# Varying a nanobody against FRMPD2

The target is human FERM and PDZ domain-containing protein 2 (FRMPD2).

Target sequence: RDLCVVLLNGQHLEVKCDVESTVGAVFNAVTSFANLEELTYFGLAYMKSKEFFFLDSETRLCKIAPEGWREQPQKTSMNTFTLFLRIKFFVSHYGLLQHSLTRHQFYLQLRKDILEERLYCNEEILLQLGVLALQAEFGNYPKEQVESKPYFHVEDYIPASLIERMTALRVQVEVSEMHRLSSALWGEDAELKFLRVTQQLPEYGVLVHQVFSEKRRPEEEMALGICAKGVIVYEVKNNSRIAMLRFQWRETGKISTYQKKFTITSSVTGKKHTFVTDSAKTSKYLLDLCSAQHGFNAQMG

Starting nanobody, numbered sequentially along the chain: EVQLVESGGGLVQPGGSLTLSCAASGFTFSDYALAWYRQAPGKKRELVAGITSGGSTVYMDSVKGRFTISRDNAKNSVYLQMNSLRAEDTAVYYCAKEFGYDILTGTYYFDYWGQGTLVTVSS

The predicted pose of the binder on its target:
């Protein structure tokens, strides 16, 4: 059986596995191929509705595979089975990561999350991060640059929404000028500065999932951000999310689910906050994600 | 609606064995942890054994090595094999389903209880 795993560098890895194989077996093969040694931060996820859902290592592949994958061992056609190697647990400071390859994976994911608008920040920081990514790849501004001829594609460094607001030409000019005026910085050093900037963002390490308000008809779109520090409740409108409530773990008493409902109980006030998800599986997943992030927080302090 | 139905209890002599069963319905069984609790007369209900959706198990100290919890996801059932029974194991045994996660204890907690099945260990 063939399974495609997308790595953070964009590589698509074909993994041969048995029908009875587990997610853990695939994870071990993929991380071994990628020469990753600090494995505790990573997991395999599937994508649903532009959101990543992490899988438990003991889960059997046949349970999550698309229809027909199990019955057609020799041939992959329209029912391609794709998983993603992603970072599930984000350290508070990149210095806690022991290997440069691990820091590079964090850089790659954070850069991708910025570009794909999973991680938000203001325009000034978006431009700064684009320049840092450019420095990581090209180093200093090209000395032989003639006038304002492009040497990079703006969409590789700046999110589409900012390009739309500023226009591609203005983005190119501003990023080029910022690159020209930047101090010498290259390769891993630029990546580390990128990490330093992103780890200070309010949404750094926050895994965001769509939910809905229990109280409104029509349903008011909301989101839950789950991270090592706790849970963030967002109101969502016009592709923008606004943090409404924040629960540190010590301020959280219990988390429970019932069918599609997910409930957080404050240990300070005793108030219950209930959200609706698209399925009982999603509600259970969010509970388990909270348990995992809470456990990570206890381990890393 | 979540339903848990225990069976298999009875009278047994010390040193004997029993297998308890719990048939579950009303939820996607394979997604949740299950547990056995027991309550002796005049005592608080206590956790005996738990099993995660992935099959990992925990046991109270007094039953380790004597009791085994297991699950059969195809039959939506959880079992408690009780060996080397002692008089102090006499209690009503309840099956329970995972309900939530308690941040203070760092553990999952259980609700949705069956009617219970009585185990009596006496000579």
């Amino acid at each position: 059986r063939d399974l495609c795993v997308v790595l953070l560098n964009g590589q698509h890895l074909e993994v041969k596995c048995d029908v009875e194989s587990t997610v853990g077996a695939v994870f071990n093969a993929v991380t071994s191929f990628a020469n990753l040694e600090e494995l505790t931060y990573f997991g395999l996820a599937y994508m649903k509705s532009k959101e990543f859902f992490f899988l438990d290592s003991e889960t059997r592949l046949c349970k999550i595979a698309p229809e027909g994958w199990r019955e057609q061992p020799q041939k992959t056609s329209m029912n391609t089975f794709t998983l993603f190697l992603r970072i599930k647990f984000f350290v508070s400071h990149y210095g806690l990561l022991q290997h440069s390859l691990t820091r590079h994976q964090f850089y790659l994911q954070l850069r991708k999350d910025i570009l794909e608008e999973r991680l938000y920040c203001n325009e000034e920081i978006l431009l700064q991060l684009g320049v840092l990514a450019l420095q990581a790849e090209f180093g200093n501004y090209p000395k032989e640059q003639v006038e304002s001829k492009p040497y990079f594609h703006v969409e590789d460094y700046i999110p589409a929404s900012l390009i739309e607001r500023m226009t591609a030409l203005r983005v190119q000019v501003e990023v080029s000028e910022m690159h020209r005026l930047s101090s010498a910085l290259w390769g891993e050093d630029a990546e580390l500065k990128f990490l330093r900037v992103t780890q200070q963002l309010p949404e750094y390490g926050v895994l965001v999932h769509q939910v809905f308000s229990e109280k409104r008809r029509p349903e008011e779109e909301m989101a839950l951000g789950i991270c090592a520090k706790g849970v963030i409740v967002y109101e969502v409108k016009n592709n923008s999310r606004i943090a409404m409530l924040r629960f540190q773990w010590r301020e959280t008493g219990k988390i429970s689910t019932y069918q599609k409902k997910f409930t957080i109980t404050s240990s300070v006030t005793g108030k219950k906050h209930t959200f609706v998800t698209d399925s009982a599986k999603t509600s259970k997943y969010l509970l388990d994600l909270c348990s995992a992030q809470h456990g990570f927080n206890a381990q890393m302090g | 609606e979540v339903q848990l139905v225990e069976s298999g209890g009875g009278l047994v002599q010390p040193g004997g064995s029993l297998t308890l069963s719990c048939a579950a319905s009303g939820f996607t069984f394979s997604d949740y942890a299950l547990a056995w609790y027991r309550q002796a007369p005049g005592k608080k209900r206590e956790l005996v054994a738990g099993i995660t959706s992935g099959g990992s198990t925990v046991y109270m100290d007094s039953v380790k090595g004597r009791f085994t919890i297991s699950r059969d996801n195809a039959k939506n059932s959880v079992y408690l094999q009780m060996n080397s029974l002692r008089a102090e194991d006499t209690a009503v045994y309840y099956c329970a389903k995972e309900f939530g996660y308690d941040i203070l204890t760092g553990t999952y907690y259980f609700d949705y209880w069956g009617q219970g099945t009585l185990v009596t260990v006496s000579s």

All structures and binding effects described here are computed, not measured.

## CDR1 and CDR3 position 99

The S30D, F99V mutant is predicted to leave the binder better able to bind the target. In CDR1, S30 has no steady contact, whereas D30 grazes target K63, an opposite charge. In CDR3, V99 gives up the contact that F99 makes with target S256 but keeps the backbone hydrogen bond to target T257. Binder Y101 loses its contact with target L287.

Valine favors an extended backbone, which may suit pairing with this target strand, although neither change is tested alone. This mutant becomes the template, the design on which further changes are made.

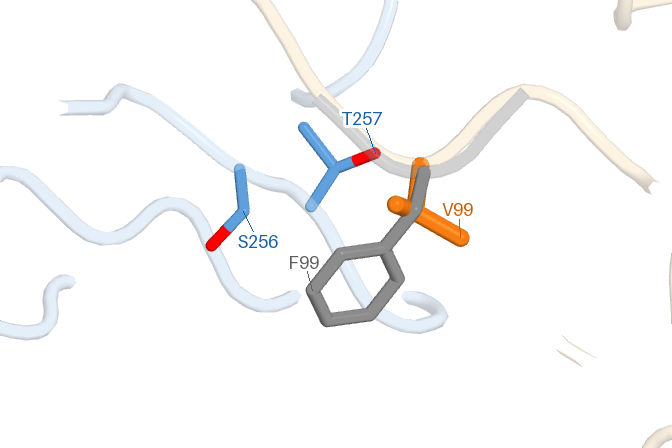
F99V beside target S256 and T257, with the old side chain gray, the new one orange and target residues blue. Here and below, any dashes link polar atoms that lie close in one sampled model; some don't hold up in repeat predictions, and the text doesn't count them.

## CDR2 and the CDR3 tip

Making D30S, S53H, I103V, L104A and T107K in the binder produces predicted binding about equivalent to the template's. In CDR2, H53 gains a hydrogen bond to target D56, where serine had no partner. Like isoleucine, V103 sits in a pocket formed by target W249, T252, G253 and H294, and it also reaches target I255. Binder positions 30 and 104 stay marginal, and 107 stays out of contact.

Binder Y101 regains target L287, but Y108 loses its hydrogen bond to target S291 and Y112 leaves target Y258. Gains and losses may cancel, and the template stays.

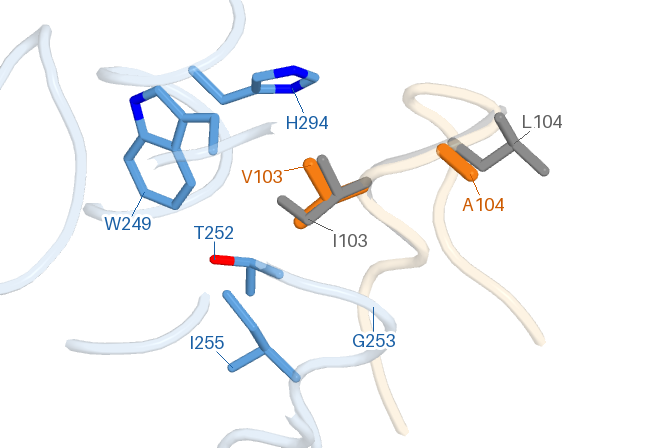
I103V and L104A with target W249, T252, G253, I255 and H294.

In the G50Y, S53H, I103V, L104A mutant, the binder's modelled hold on the target is essentially unchanged. Y50 in CDR2 finds no partner, just as glycine found none. H53 bonds to target D56 and also leans against target D288, V103 again adds target I255, and A104 only skims target G253.

Binder D31 gains a backbone hydrogen bond with target K284 and Y101 regains target L287, while Y108 and Y112 stop resting against target S291 and Y258, respectively. New contacts need not add up to an advantage, and these changes are dropped.

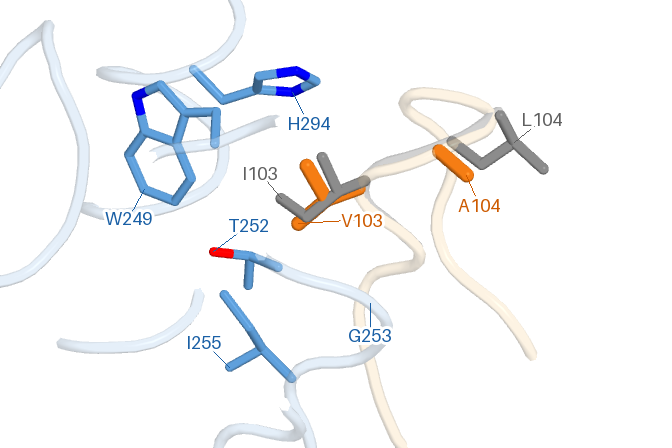
I103V and L104A near target W249, T252, G253, I255 and H294.

## CDR3 along the target strand

The D30S, V99F, I103Y mutant seems, by prediction, to bind far less strongly than the template. S30 loses the faint contact with target K63, and F99 lies against target S256 again. Y103 keeps the pocket contacts and adds target K254 and I255, but binder Y108 and Y112 lose their packing against target S291 and Y258. A bulky tyrosine may fit the pocket only at a cost to the rest of the loop, though the two reversions could share the blame. The template stays.

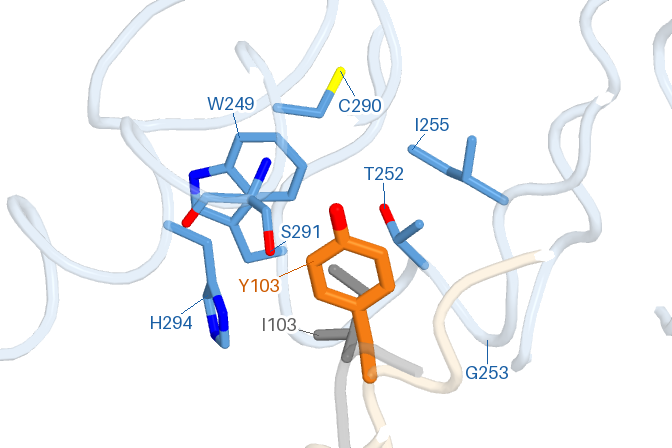
I103Y among target W249, T252, G253, I255, C290, S291 and H294.

Note that D30S, V99F and T107E together are expected to weaken the complex. Binder position 30 still brushes target K63, position 107 still has no steady partner, and F99 adds a contact with target S256. These contacts do not explain the loss, and the mutant is set aside. The previous mutant shares both reversions and fares worse, which suggests that I103Y carries a cost of its own.

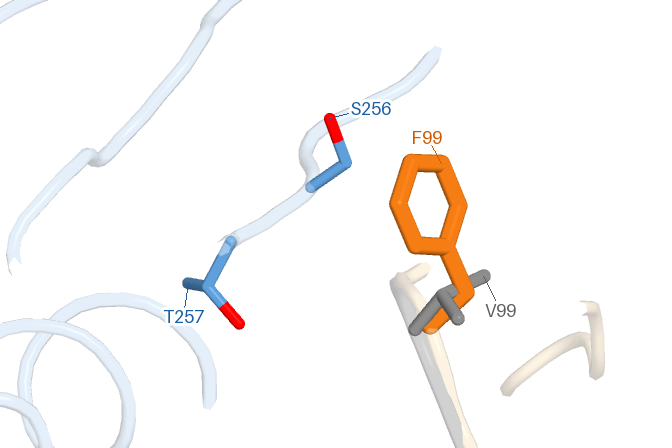
V99F beside target S256 and T257.

The V99F, I103S mutant is predicted to leave the binder much less able to bind the target. The pose is different: F99 takes over the pocket at target W249 and H294, and its backbone pairs with target I255 instead of T257. Binder residue 103 leaves that pocket and, as serine, hydrogen bonds to target T257 and lies against Y258. A small polar side chain probably anchors poorly in the pocket, letting phenylalanine compete for it. The template is retained.

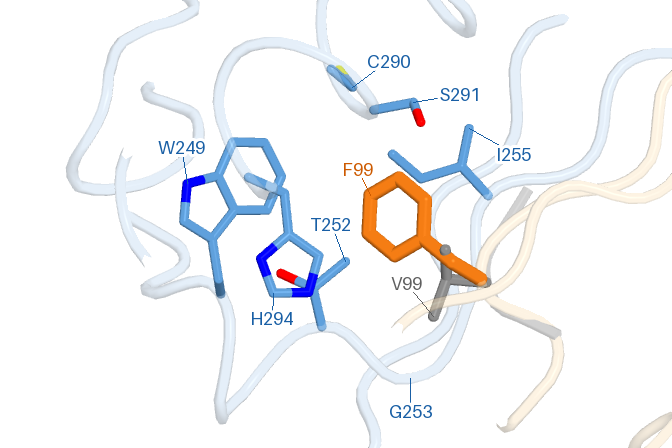
V99F, with the old binder laid onto the new pose, among target residues including W249, I255, C290 and H294.

## The CDR1 edge and the length of CDR3

Compared with the template, T28D, D30S, V99T and L104E produce slightly tighter predicted binding. D28 in CDR1 comes just within reach of target A280 and K281, where threonine made no steady contact. S30 and E104 keep their predecessors' glancing contacts with target K63 and G253, and T99 keeps the backbone bond to target T257.

Threonine is beta-branched like valine, so it should also suit strand pairing, and the new acids may complement nearby target lysines. No single change can take the credit, and all four enter the template.

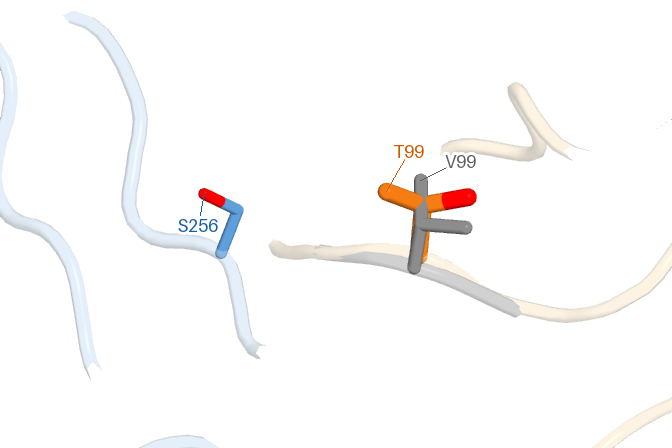
V99T beside target S256.

In the D28T, T99F, E104F mutant, the binder's computed hold on the target is weaker. T28 loses the light contact with target A280 and K281, and F104 does no more than skim target G253, so its ring probably stays exposed. F99 meets target S256 and Y101 regains target L287, which evidently does not compensate. Every return to F99 so far accompanies a loss, though always alongside other changes. The template stays.

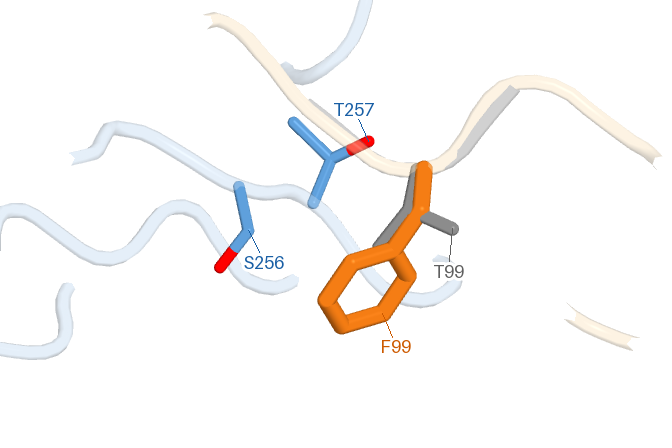
T99F beside target S256 and T257.

## CDR2 and the pocket at target W249

The G50A mutant appears in the model to bind about as strongly as the template. Neither glycine nor alanine at this position makes steady contact with the target. Binder D31 and Y101 settle against target K281 and L287, while Y108 loses its hydrogen bond to target S291 and Y112 leaves target Y258. Such contacts can apparently shift with little net effect. Glycine is kept.

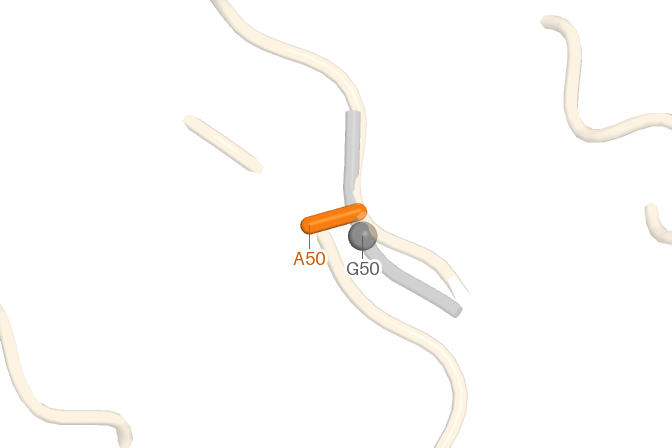
G50A, with no target residue close enough to be drawn.

T99F, I103S and E104L together are expected to weaken the complex greatly. The pose shifts again, with F99 in the pocket at target W249 and H294 and S103 displaced to target T257. Binder residue 104 moves from the edge of target G253 to the edge of A280. The same rearrangement on two templates strengthens the inference that F99 combined with S103 upsets the loop's alignment. None of these changes is kept.

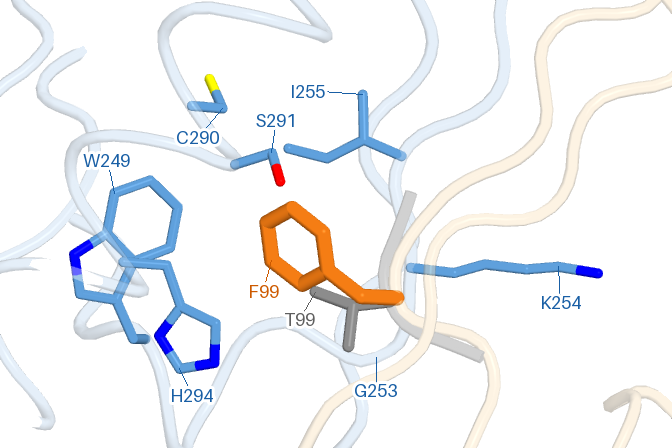
T99F, with the old binder laid onto the new pose, among target residues including W249, I255, C290 and H294.

The S53H, I103V mutant is predicted to leave the binder about as able to bind as before. H53 gains a hydrogen bond and close contact with target D56, V103 adds target I255, and Y101 regains target L287. Against this, T99 loses its backbone bond to target T257 and Y112 leaves target Y258. Valine looks like an adequate hydrophobic substitute for isoleucine, but the template stays.

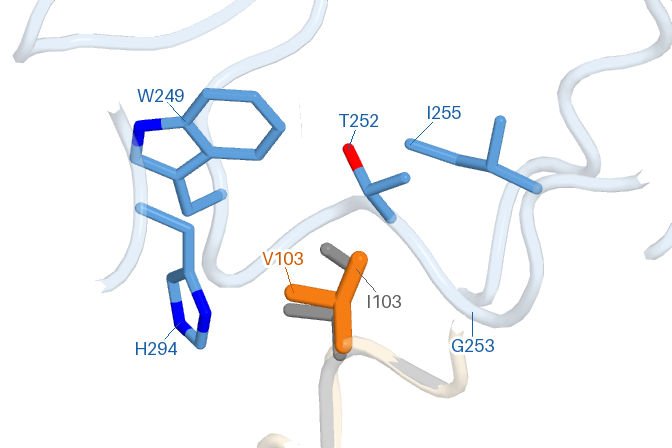
I103V with target W249, T252, G253, I255 and H294.

## CDR1, the target helix and the neighboring pocket

A33R and I103V in the binder produce slightly tighter modelled binding than the template. A33 in CDR1 has no steady contact, whereas the long arginine forms a salt bridge with target D288, despite approaching the like charge of target K284. Binder E98 also lies near target D288, so R33 may ease the repulsion between those acids.

V103 trades packing against target G253 for I255 while keeping its backbone bond to G253. Binder E98, Y101 and E104 settle against target K284, L287 and G253, respectively, and Y112 leaves target Y258. Both changes join the template.

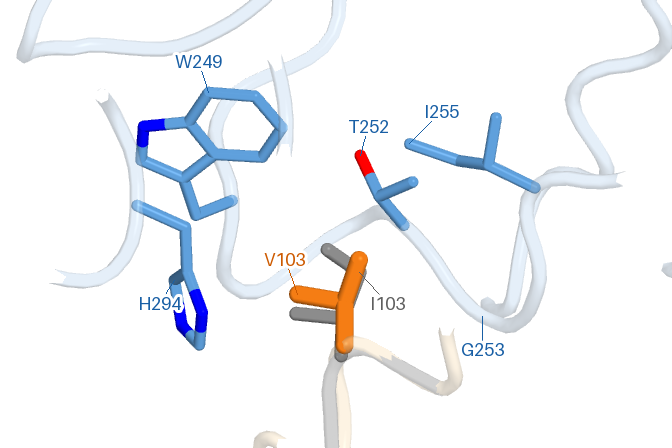
I103V among target W249, T252, G253, I255 and H294.

In the G50A, V103I mutant, the binder's predicted hold on the target is about the same. A50 makes no steady contact, and I103 rests against target G253 instead of I255. Binder Y112 regains target Y258, while E98 and E104 lose their new packing. Since isoleucine returns without evident cost and G50A alone was neutral, R33 is the likelier source of the preceding small gain. The template stays.

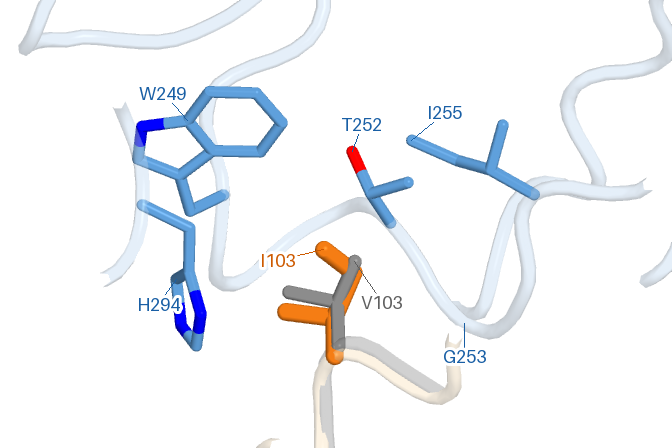
V103I among target W249, T252, G253, I255 and H294.

The D28T, G50Y mutant seems, by computation, to bind about as strongly as the template. In this template D28 has no steady target contact, and T28 has none either. Binder position 50 also remains out of contact, which fits its tolerance of glycine, alanine and tyrosine. Neither change is adopted.

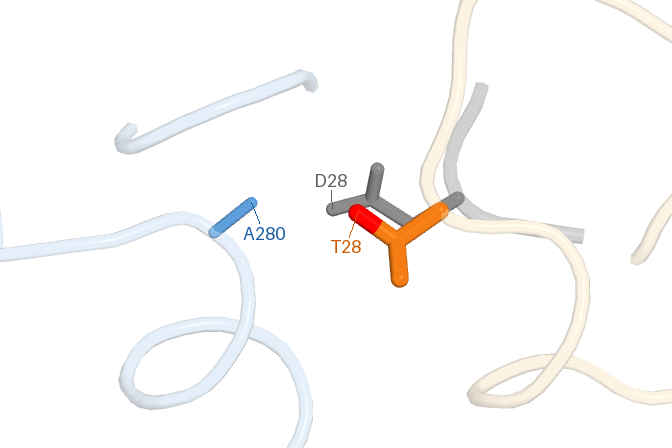
D28T near target A280.

Note that D28T, D31E and G50Y are expected to leave the strength of the complex roughly unchanged. T28 brushes target A280, and Y50 has no partner. Binder D31 forms salt bridges with target K63 and K281, whereas the longer E31 only grazes target K281 and K284. Binder Y108 also loses its hydrogen bond to target S291. The contacts do not explain why these losses cost so little, though keeping a negative charge near the lysines may help. The template stays.

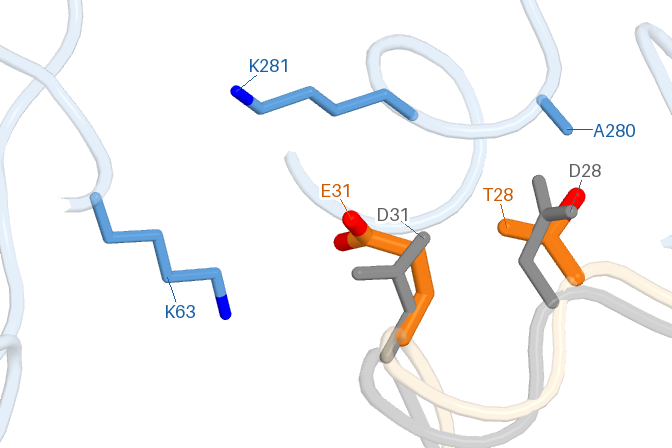
D31E and D28T with target K63, A280 and K281.

## The whole interface

The best design carries T28D, A33R, F99T, I103V and L104E. It is predicted to bind far better than the starting nanobody, and its interface is modelled with confidence.

Final sequence: EVQLVESGGGLVQPGGSLTLSCAASGFDFSDYRLAWYRQAPGKKRELVAGITSGGSTVYMDSVKGRFTISRDNAKNSVYLQMNSLRAEDTAVYYCAKETGYDVETGTYYFDYWGQGTLVTVSS

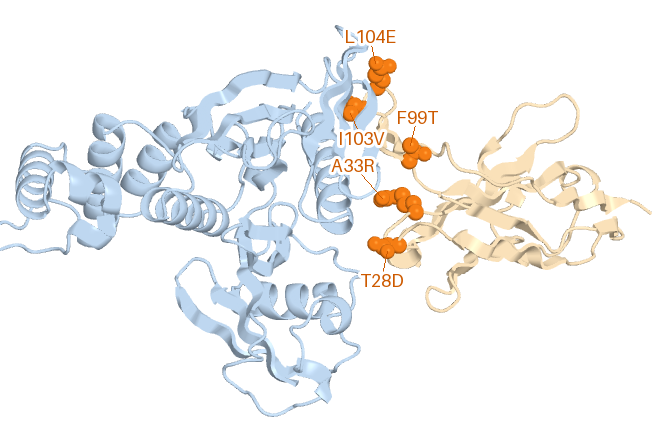
The final complex, with the target pale blue, the binder pale orange and side chains that differ from the start as orange spheres.

The predictions favor a CDR3 that pairs with the target strand, through backbone bonds from binder positions 99, 101 and 103 to target T257, I255 and G253. They favor a small beta-branched residue, threonine or valine, at 99, and valine or isoleucine at 103 for the pocket at target W249 and H294. Binder Y101 and Y108, never varied here, cover the target helix around L287 and S291.

Around this core, the favored design matches charges: binder D31 meets target K63 and K281, E98 meets target K284, and R33 meets target D288. Glutamate appears tolerated at 31. In CDR2, binder T52, G54 and S56 hydrogen bond to target E58, while mutants with changes at 50 and 53 bring no clear gain.

The predictions argue against phenylalanine at binder position 99 and against tyrosine or serine at 103. Above all, they disfavor combining F99 with S103, which puts the loop in a different pose.